# Designing a minibinder against a bacterial kinase inhibitor

The target is a kinase inhibitor from Bacteria candidate phyla, or possibly one domain of it.

Target sequence: MRLISPAFTNNQNLPTEYTYEGLNINPPLIISEVPAGAKSLALIFIDLDALMDIWVHWLLYNINPAITRIEAGSLPEGATPGLNSLGSNVFDGPCPATGVHRYIFKLYALDSRLDLPPGADKEKLEIAMRGHVVEQSQLICLYKRK

Starting binder: MYSEEQMEKLLFKLLKAVEKLYKKEGIKDISDIKEVYKFYDKNKNKKGGARKSMEFFISKVGVN

Structure prediction before any mutation:
Amino acid sequence: MRLISPAFTNNQNLPTEYTYEGLNINPPLIISEVPAGAKSLALIFIDLDALMDIWVHWLLYNINPAITRIEAGSLPEGATPGLNSLGSNVFDGPCPATGVHRYIFKLYALDSRLDLPPGADKEKLEIAMRGHVVEQSQLICLYKRK
Amino acid sequence: MYSEEQMEKLLFKLLKAVEKLYKKEGIKDISDIKEVYKFYDKNKNKKGGARKSMEFFISKVGVN
């Protein structure tokens, strides 16, 4: 399973338009080679260098496994947004306090759809995924506040 | 959605974390942090005041 963006390459700078300092919208993503047994996808976007333990910028689950693209500033059809670390269910763009931070998109192929109520956070999502992950992939971007 | 009380707790937890970061990195100019405390004091009793203060904090200092 592969996760890429047409807007940046792995381990490179995230364009400002996809951060808090720009349009504060998700970047475009391309998904390919999803395993045939996948019944859903989940996506977690986090700050690896966060001030506190973990900062969740975006959380999606029950994504259709047949999807090949997530357009910029869009929620994939059928997907359920979870809670970010600000307690909201939308994409929250990078805005690091100091230095260059590493941010990671983690994509999971799951063997089932998740029976999660609305408002699931990262902890609840990870518990629900336990034992269901068939494959995972990642995409890393960098950002420094201007 | 976070309540105003949850947002306020998060705000002060993050302010403490940023203060520790500035001390650790030798950043002596804390005027941006002072502006956040001033904004909070002005808005804390208004509807949505904690959330607005968090938004101001992110725009001024960055946290994530």

All structures and binding effects here are computed, and only experiments could confirm them.

## The binder's first and third helices

Binder Met7, in the first helix, grazes target Leu86. Gain, loss or no change from methionine 7 to isoleucine?

Prediction: A large loss. The variant has no reliable bound pose. Isoleucine branches close to the backbone and may fit poorly where flexible methionine can adapt.

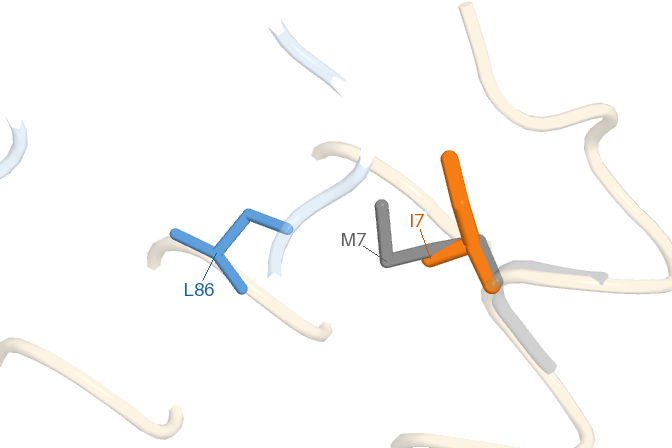
Methionine 7 to isoleucine, overlaid on the earlier pose near Leu86, with the old side chain gray, the new one orange and target residues blue. Throughout, dashed lines are the polar contacts of just the one model drawn; the text goes by what most predictions agree on, which may be fewer bonds.

Binder Ala17 lightly touches target Leu51 and Met52, while Ile58, in the third helix, rests against target Tyr20, Leu86 and Cys95. Do alanine 17 to phenylalanine and isoleucine 58 to methionine together make a better binder?

Prediction: No, a far worse one. No dependable pose emerges. The ring might crowd the interface, or methionine might fill isoleucine's space badly, but neither change is tested alone.

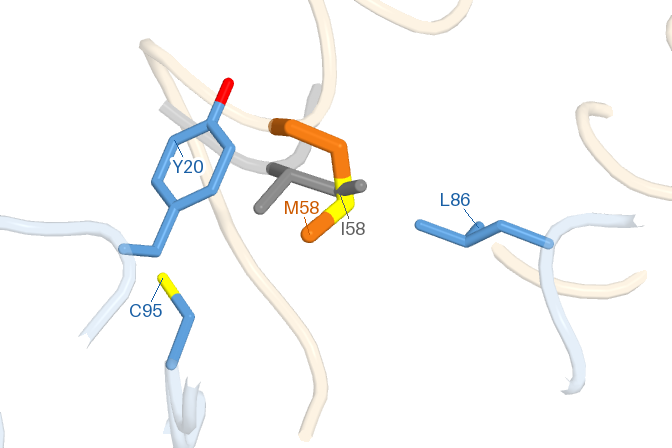
Isoleucine 58 to methionine, with target Tyr20, Leu86 and Cys95.

Binder Val61, in the third helix, hydrogen-bonds through its backbone to target Arg145. Does valine 61 to glycine leave binding unchanged?

Prediction: No, binding falls sharply. The binder's placement becomes uncertain. Glycine has the same backbone groups, but its flexibility may unsettle the helix end that positions them.

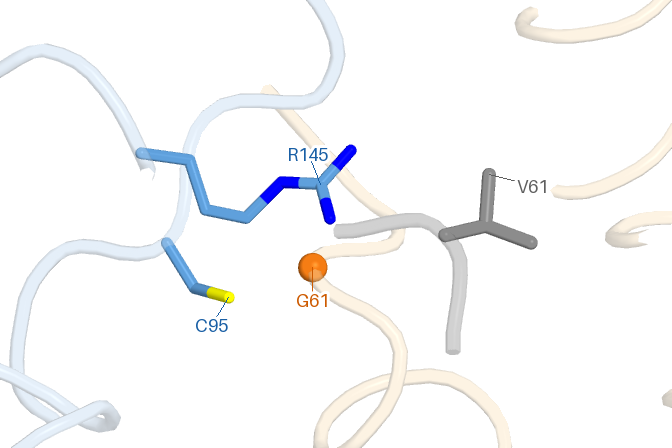
Valine 61 to glycine, overlaid on the earlier pose near target Cys95 and Arg145.

Binder Leu10, in the first helix, lies against target Leu86. In the model, does leucine 10 to isoleucine tighten or loosen the complex?

Prediction: It loosens the complex greatly. No convincing pose remains. These side chains are equally large and similarly oily, so the position of the branch probably matters.

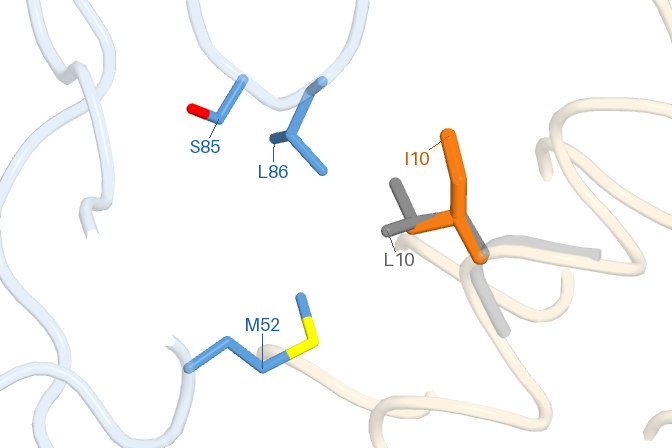
Leucine 10 to isoleucine, overlaid on the earlier pose near target Met52, Ser85 and Leu86.

## The binder's tail and the helix leading into it

Binder Gly62, in the C-terminal tail, skims target Cys95, Pro96, Ala97 and Arg145. Would you expect glycine 62 to valine to destabilise the complex?

Prediction: Yes, it is likely much less stable. The variant lacks a trustworthy pose. There may be no room for a side chain, or the tail may need a bend that glycine makes most easily.

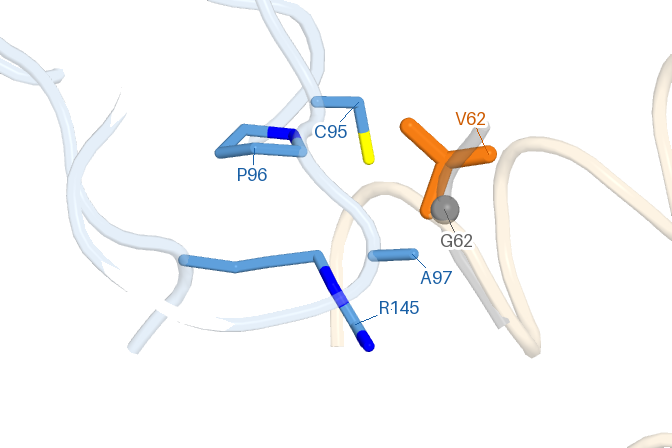
Glycine 62 to valine, overlaid on the earlier pose near target Cys95, Pro96, Ala97 and Arg145.

Asn64 ends the binder, sitting against target Trp55 and His57 and hydrogen-bonding to Asp92, Cys95 and Tyr103. Hypothetically, would asparagine 64 to isoleucine make binding worse or better?

Prediction: Much better. Ile64 gives up the Asp92 bond but packs against target Cys95 as well as Trp55 and His57, and its backbone bonds to His57, Cys95 and Tyr103. Elsewhere, binder Ala17 settles against target Leu51, and binder Glu55 loses its backbone bond to target Tyr20. Burying a nonpolar side chain beside the tryptophan plausibly outweighs the lost bonds. This variant becomes the best design so far.

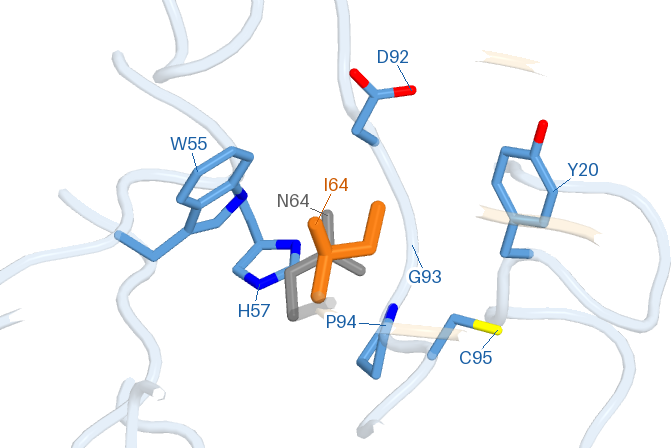
Asparagine 64 to isoleucine, with target residues including Trp55, His57, Asp92 and Cys95.

Binder Glu55, in the third helix, now only brushes target Tyr20. Gain, loss or no change from glutamate 55 to lysine?

Prediction: A gain. Lysine touches Tyr20 just as lightly, so the contacts do not explain it, although the reversed charge may contribute. The change is carried forward with Ile64.

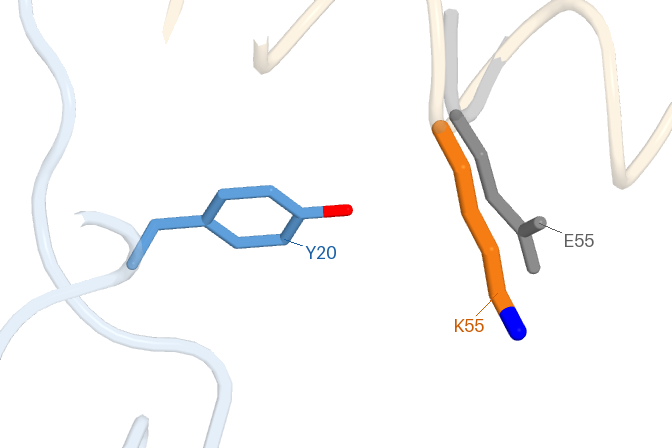
Glutamate 55 to lysine, beside target Tyr20.

Binder Ser59 grazes target Tyr20, and Ile64 nestles against target Trp55, His57 and Cys95. Do serine 59 to lysine and isoleucine 64 to proline together improve the binder?

Prediction: Yes, they do. Lys59 lightly touches target Tyr20 and Arg145, while Pro64 trades the isoleucine's contacts for a backbone bond to target Leu51. Binder Val63 packs against target Trp55 and gains a backbone bond to Ala97. Binder Lys55 restores the backbone bond to target Tyr20, though binder Ala17 no longer packs against Leu51.

The rearranged tail may account for the gain, but neither change can be credited separately. Both enter the best design so far.

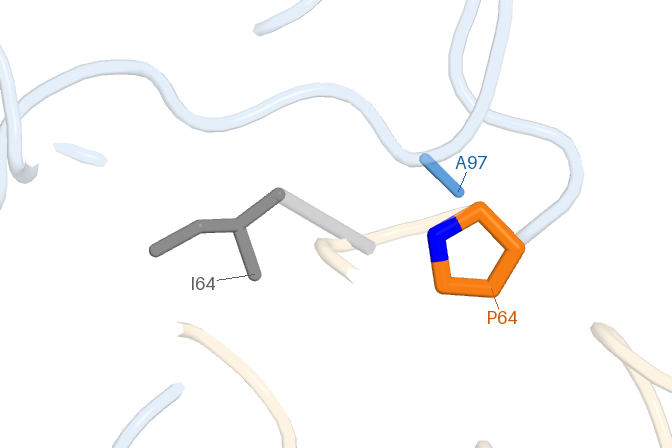
Isoleucine 64 to proline near target Ala97, with the old binder overlaid on the new pose.

## Side chains along the binder's helices

Binder Phe12, in the first helix, has no lasting contact with the target. Does phenylalanine 12 to leucine leave binding unchanged?

Prediction: Yes, essentially unchanged. Leucine makes no lasting contact either, and probably serves the helix equally well. Phe12 stays.

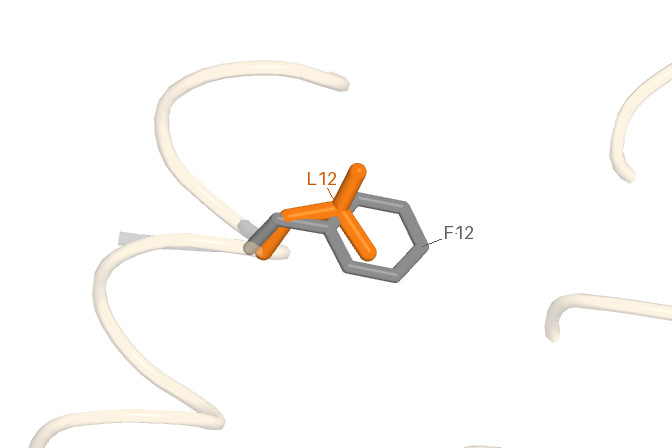
Phenylalanine 12 to leucine, with no target residue close enough to draw.

Binder Lys38, in the second helix, also makes no consistent target contact. In the model, does lysine 38 to aspartate tighten or loosen the complex?

Prediction: Neither to any clear degree. Aspartate also stays off the target, presumably too distant for its charge to matter. Lys38 is retained.

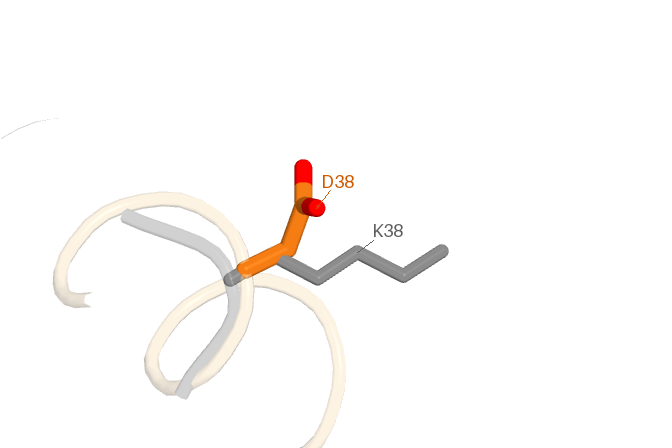
Lysine 38 to aspartate, with no target residue nearby.

## Near the two ends of the binder

In the rearranged tail, binder Gly62 still skims target Cys95, Pro96, Ala97 and Arg145. Would you expect glycine 62 to methionine to destabilise the complex?

Prediction: Yes, most likely severely. No reliable pose is found. Methionine is unbranched and flexible, so valine's branching was probably not the whole problem.

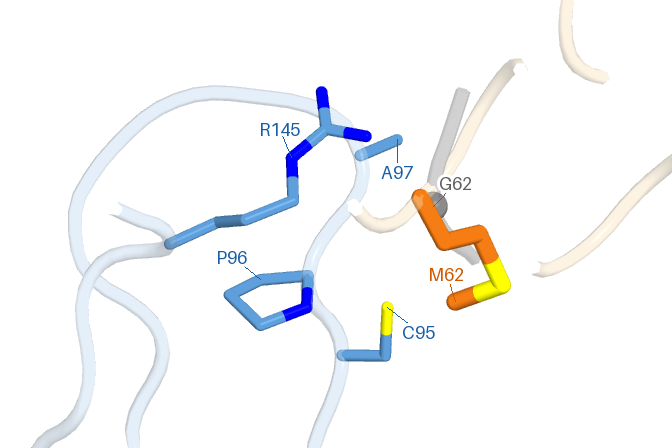
Glycine 62 to methionine, with target Cys95, Pro96, Ala97 and Arg145.

Binder Tyr2, in the N-terminal loop, lies on target Leu86 and Gly87 and bonds backbone to backbone with Gly87. Binder Ile58 contacts target Tyr20, Leu86 and Cys95. Hypothetically, would tyrosine 2 to leucine with isoleucine 58 to valine make binding worse or better?

Prediction: Much worse. Leu2 keeps the tyrosine's contacts, but Val58 no longer reaches Leu86. Binder Lys60 gains a backbone bond to target Arg145, while binder Leu10 loses the packing it had acquired on target Trp55, and binder Lys55 loses its bond to target Tyr20. Two smaller side chains may leave Leu86 poorly covered, though their separate effects are unknown.

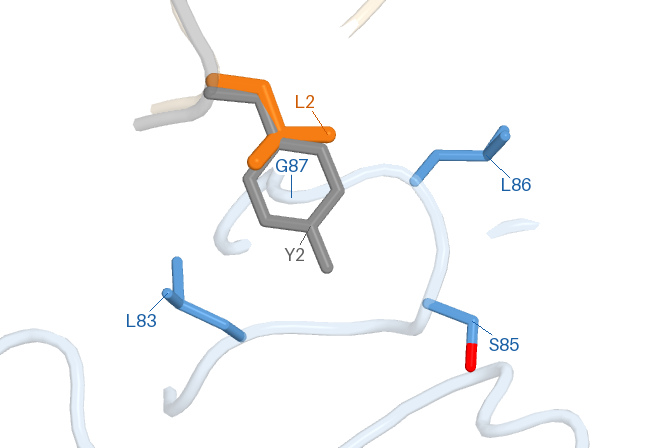
Tyrosine 2 to leucine, with target Leu83, Ser85, Leu86 and Gly87.

Binder Gly62 remains in light contact with target Cys95 through Ala97 and with Arg145. Gain, loss or no change from glycine 62 to tyrosine?

Prediction: A large loss. Again there is no dependable pose. Branched, flexible and aromatic replacements all fare badly, suggesting a need for glycine's small size or backbone freedom.

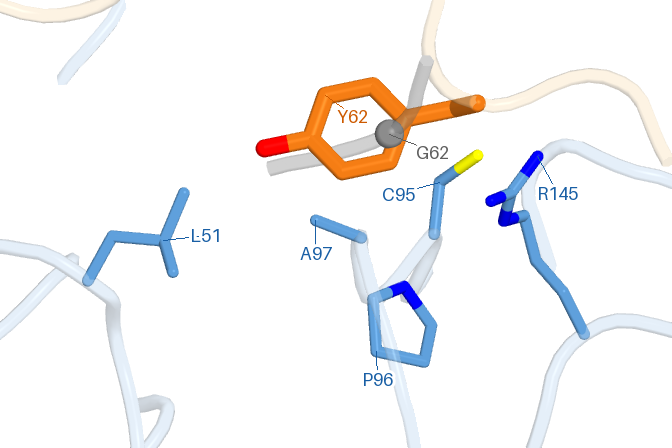
Glycine 62 to tyrosine, with target Leu51, Cys95, Pro96, Ala97 and Arg145.

## The helices around target Met52 and Leu86

Binder Phe57, in the third helix, makes no sustained target contact. Does phenylalanine 57 to methionine make a better binder?

Prediction: No, it is about the same. Methionine also stays clear of the target, which may explain the tolerance. Binder Pro64 picks up packing against target Met52 without evident benefit, and Phe57 is kept.

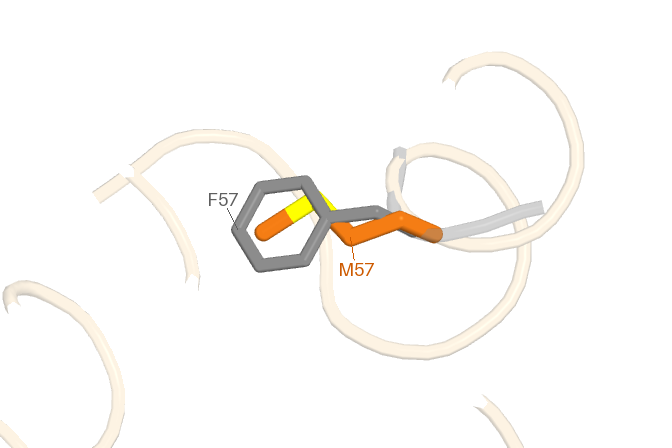
Phenylalanine 57 to methionine, with no target residue in drawing range.

Binder Lys13, in the first helix, leans on target Met52. Does lysine 13 to arginine leave binding unchanged?

Prediction: Yes, roughly unchanged. Arginine keeps the contact, probably because both residues offer a hydrocarbon stem to the methionine. Lys13 stays.

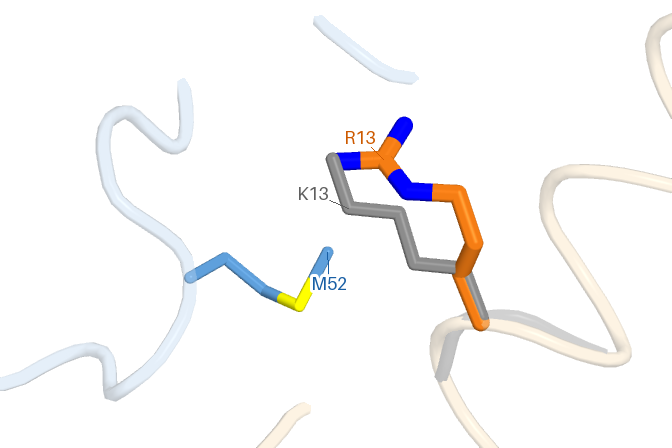
Lysine 13 to arginine, beside target Met52.

In the best design so far, binder Leu10 touches both target Trp55 and Leu86. In this setting, does leucine 10 to isoleucine tighten or loosen the modelled complex?

Prediction: It loosens the complex, though less drastically than before. Ile10 keeps Trp55 but loses Leu86. The backbone bonds from binder Tyr2 to target Gly87 and from binder Lys55 to target Tyr20 also disappear. Leucine's shape seems better suited to reaching Leu86 in both settings.

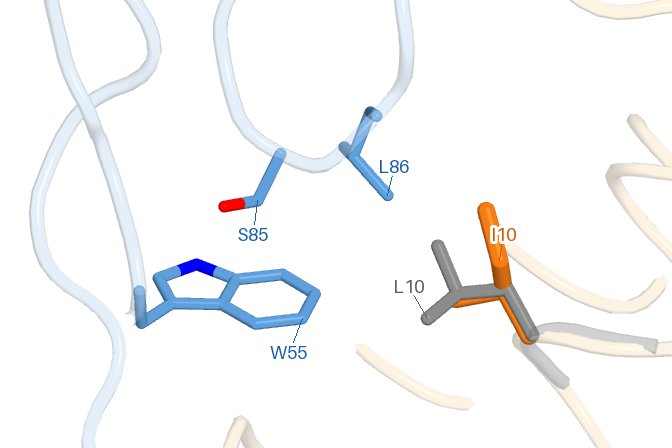
Leucine 10 to isoleucine, with target Trp55, Ser85 and Leu86.

## What this target wants from a binder

The best design overall carries glutamate 55 to lysine, serine 59 to lysine and asparagine 64 to proline, reached by way of isoleucine. It is predicted to bind far better than the starting binder, with a confidently modelled interface.

Final binder: MYSEEQMEKLLFKLLKAVEKLYKKEGIKDISDIKEVYKFYDKNKNKKGGARKSMKFFIKKVGVP

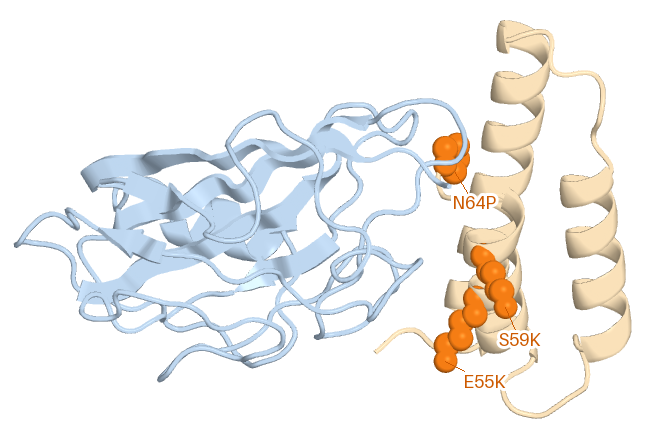
The final complex, with the target pale blue, the binder pale orange and side chains that differ from the start as orange spheres.

The predictions favor well-fitted, largely nonpolar cover for the target's loops. Binder Tyr2, Leu10, Met54 and Ile58 surround target Leu86. Binder Leu10, Leu14 and Val63 meet target Trp55, while lysine or arginine at binder position 13 suits target Met52. Binder Leu21 rests on target Leu51 and Thr98, and Glu25 hydrogen-bonds to that threonine, although neither position is varied.

They also favor a tail held by backbone bonds, from binder Val61 to target Arg145, Val63 to Cys95 and Ala97, and Pro64 to Leu51. At binder position 64, isoleucine is preferred to asparagine, and proline paired with Lys59 does better still. Lysine is preferred to glutamate at 55, while positions 12, 38 and 57 tolerate the substitutions tried.

The predictions argue against replacing binder Gly62, putting glycine at 61, or putting isoleucine at 7 or 10. Ile58 is best left in place too, with the caveat that both unfavorable variants there carry a second change.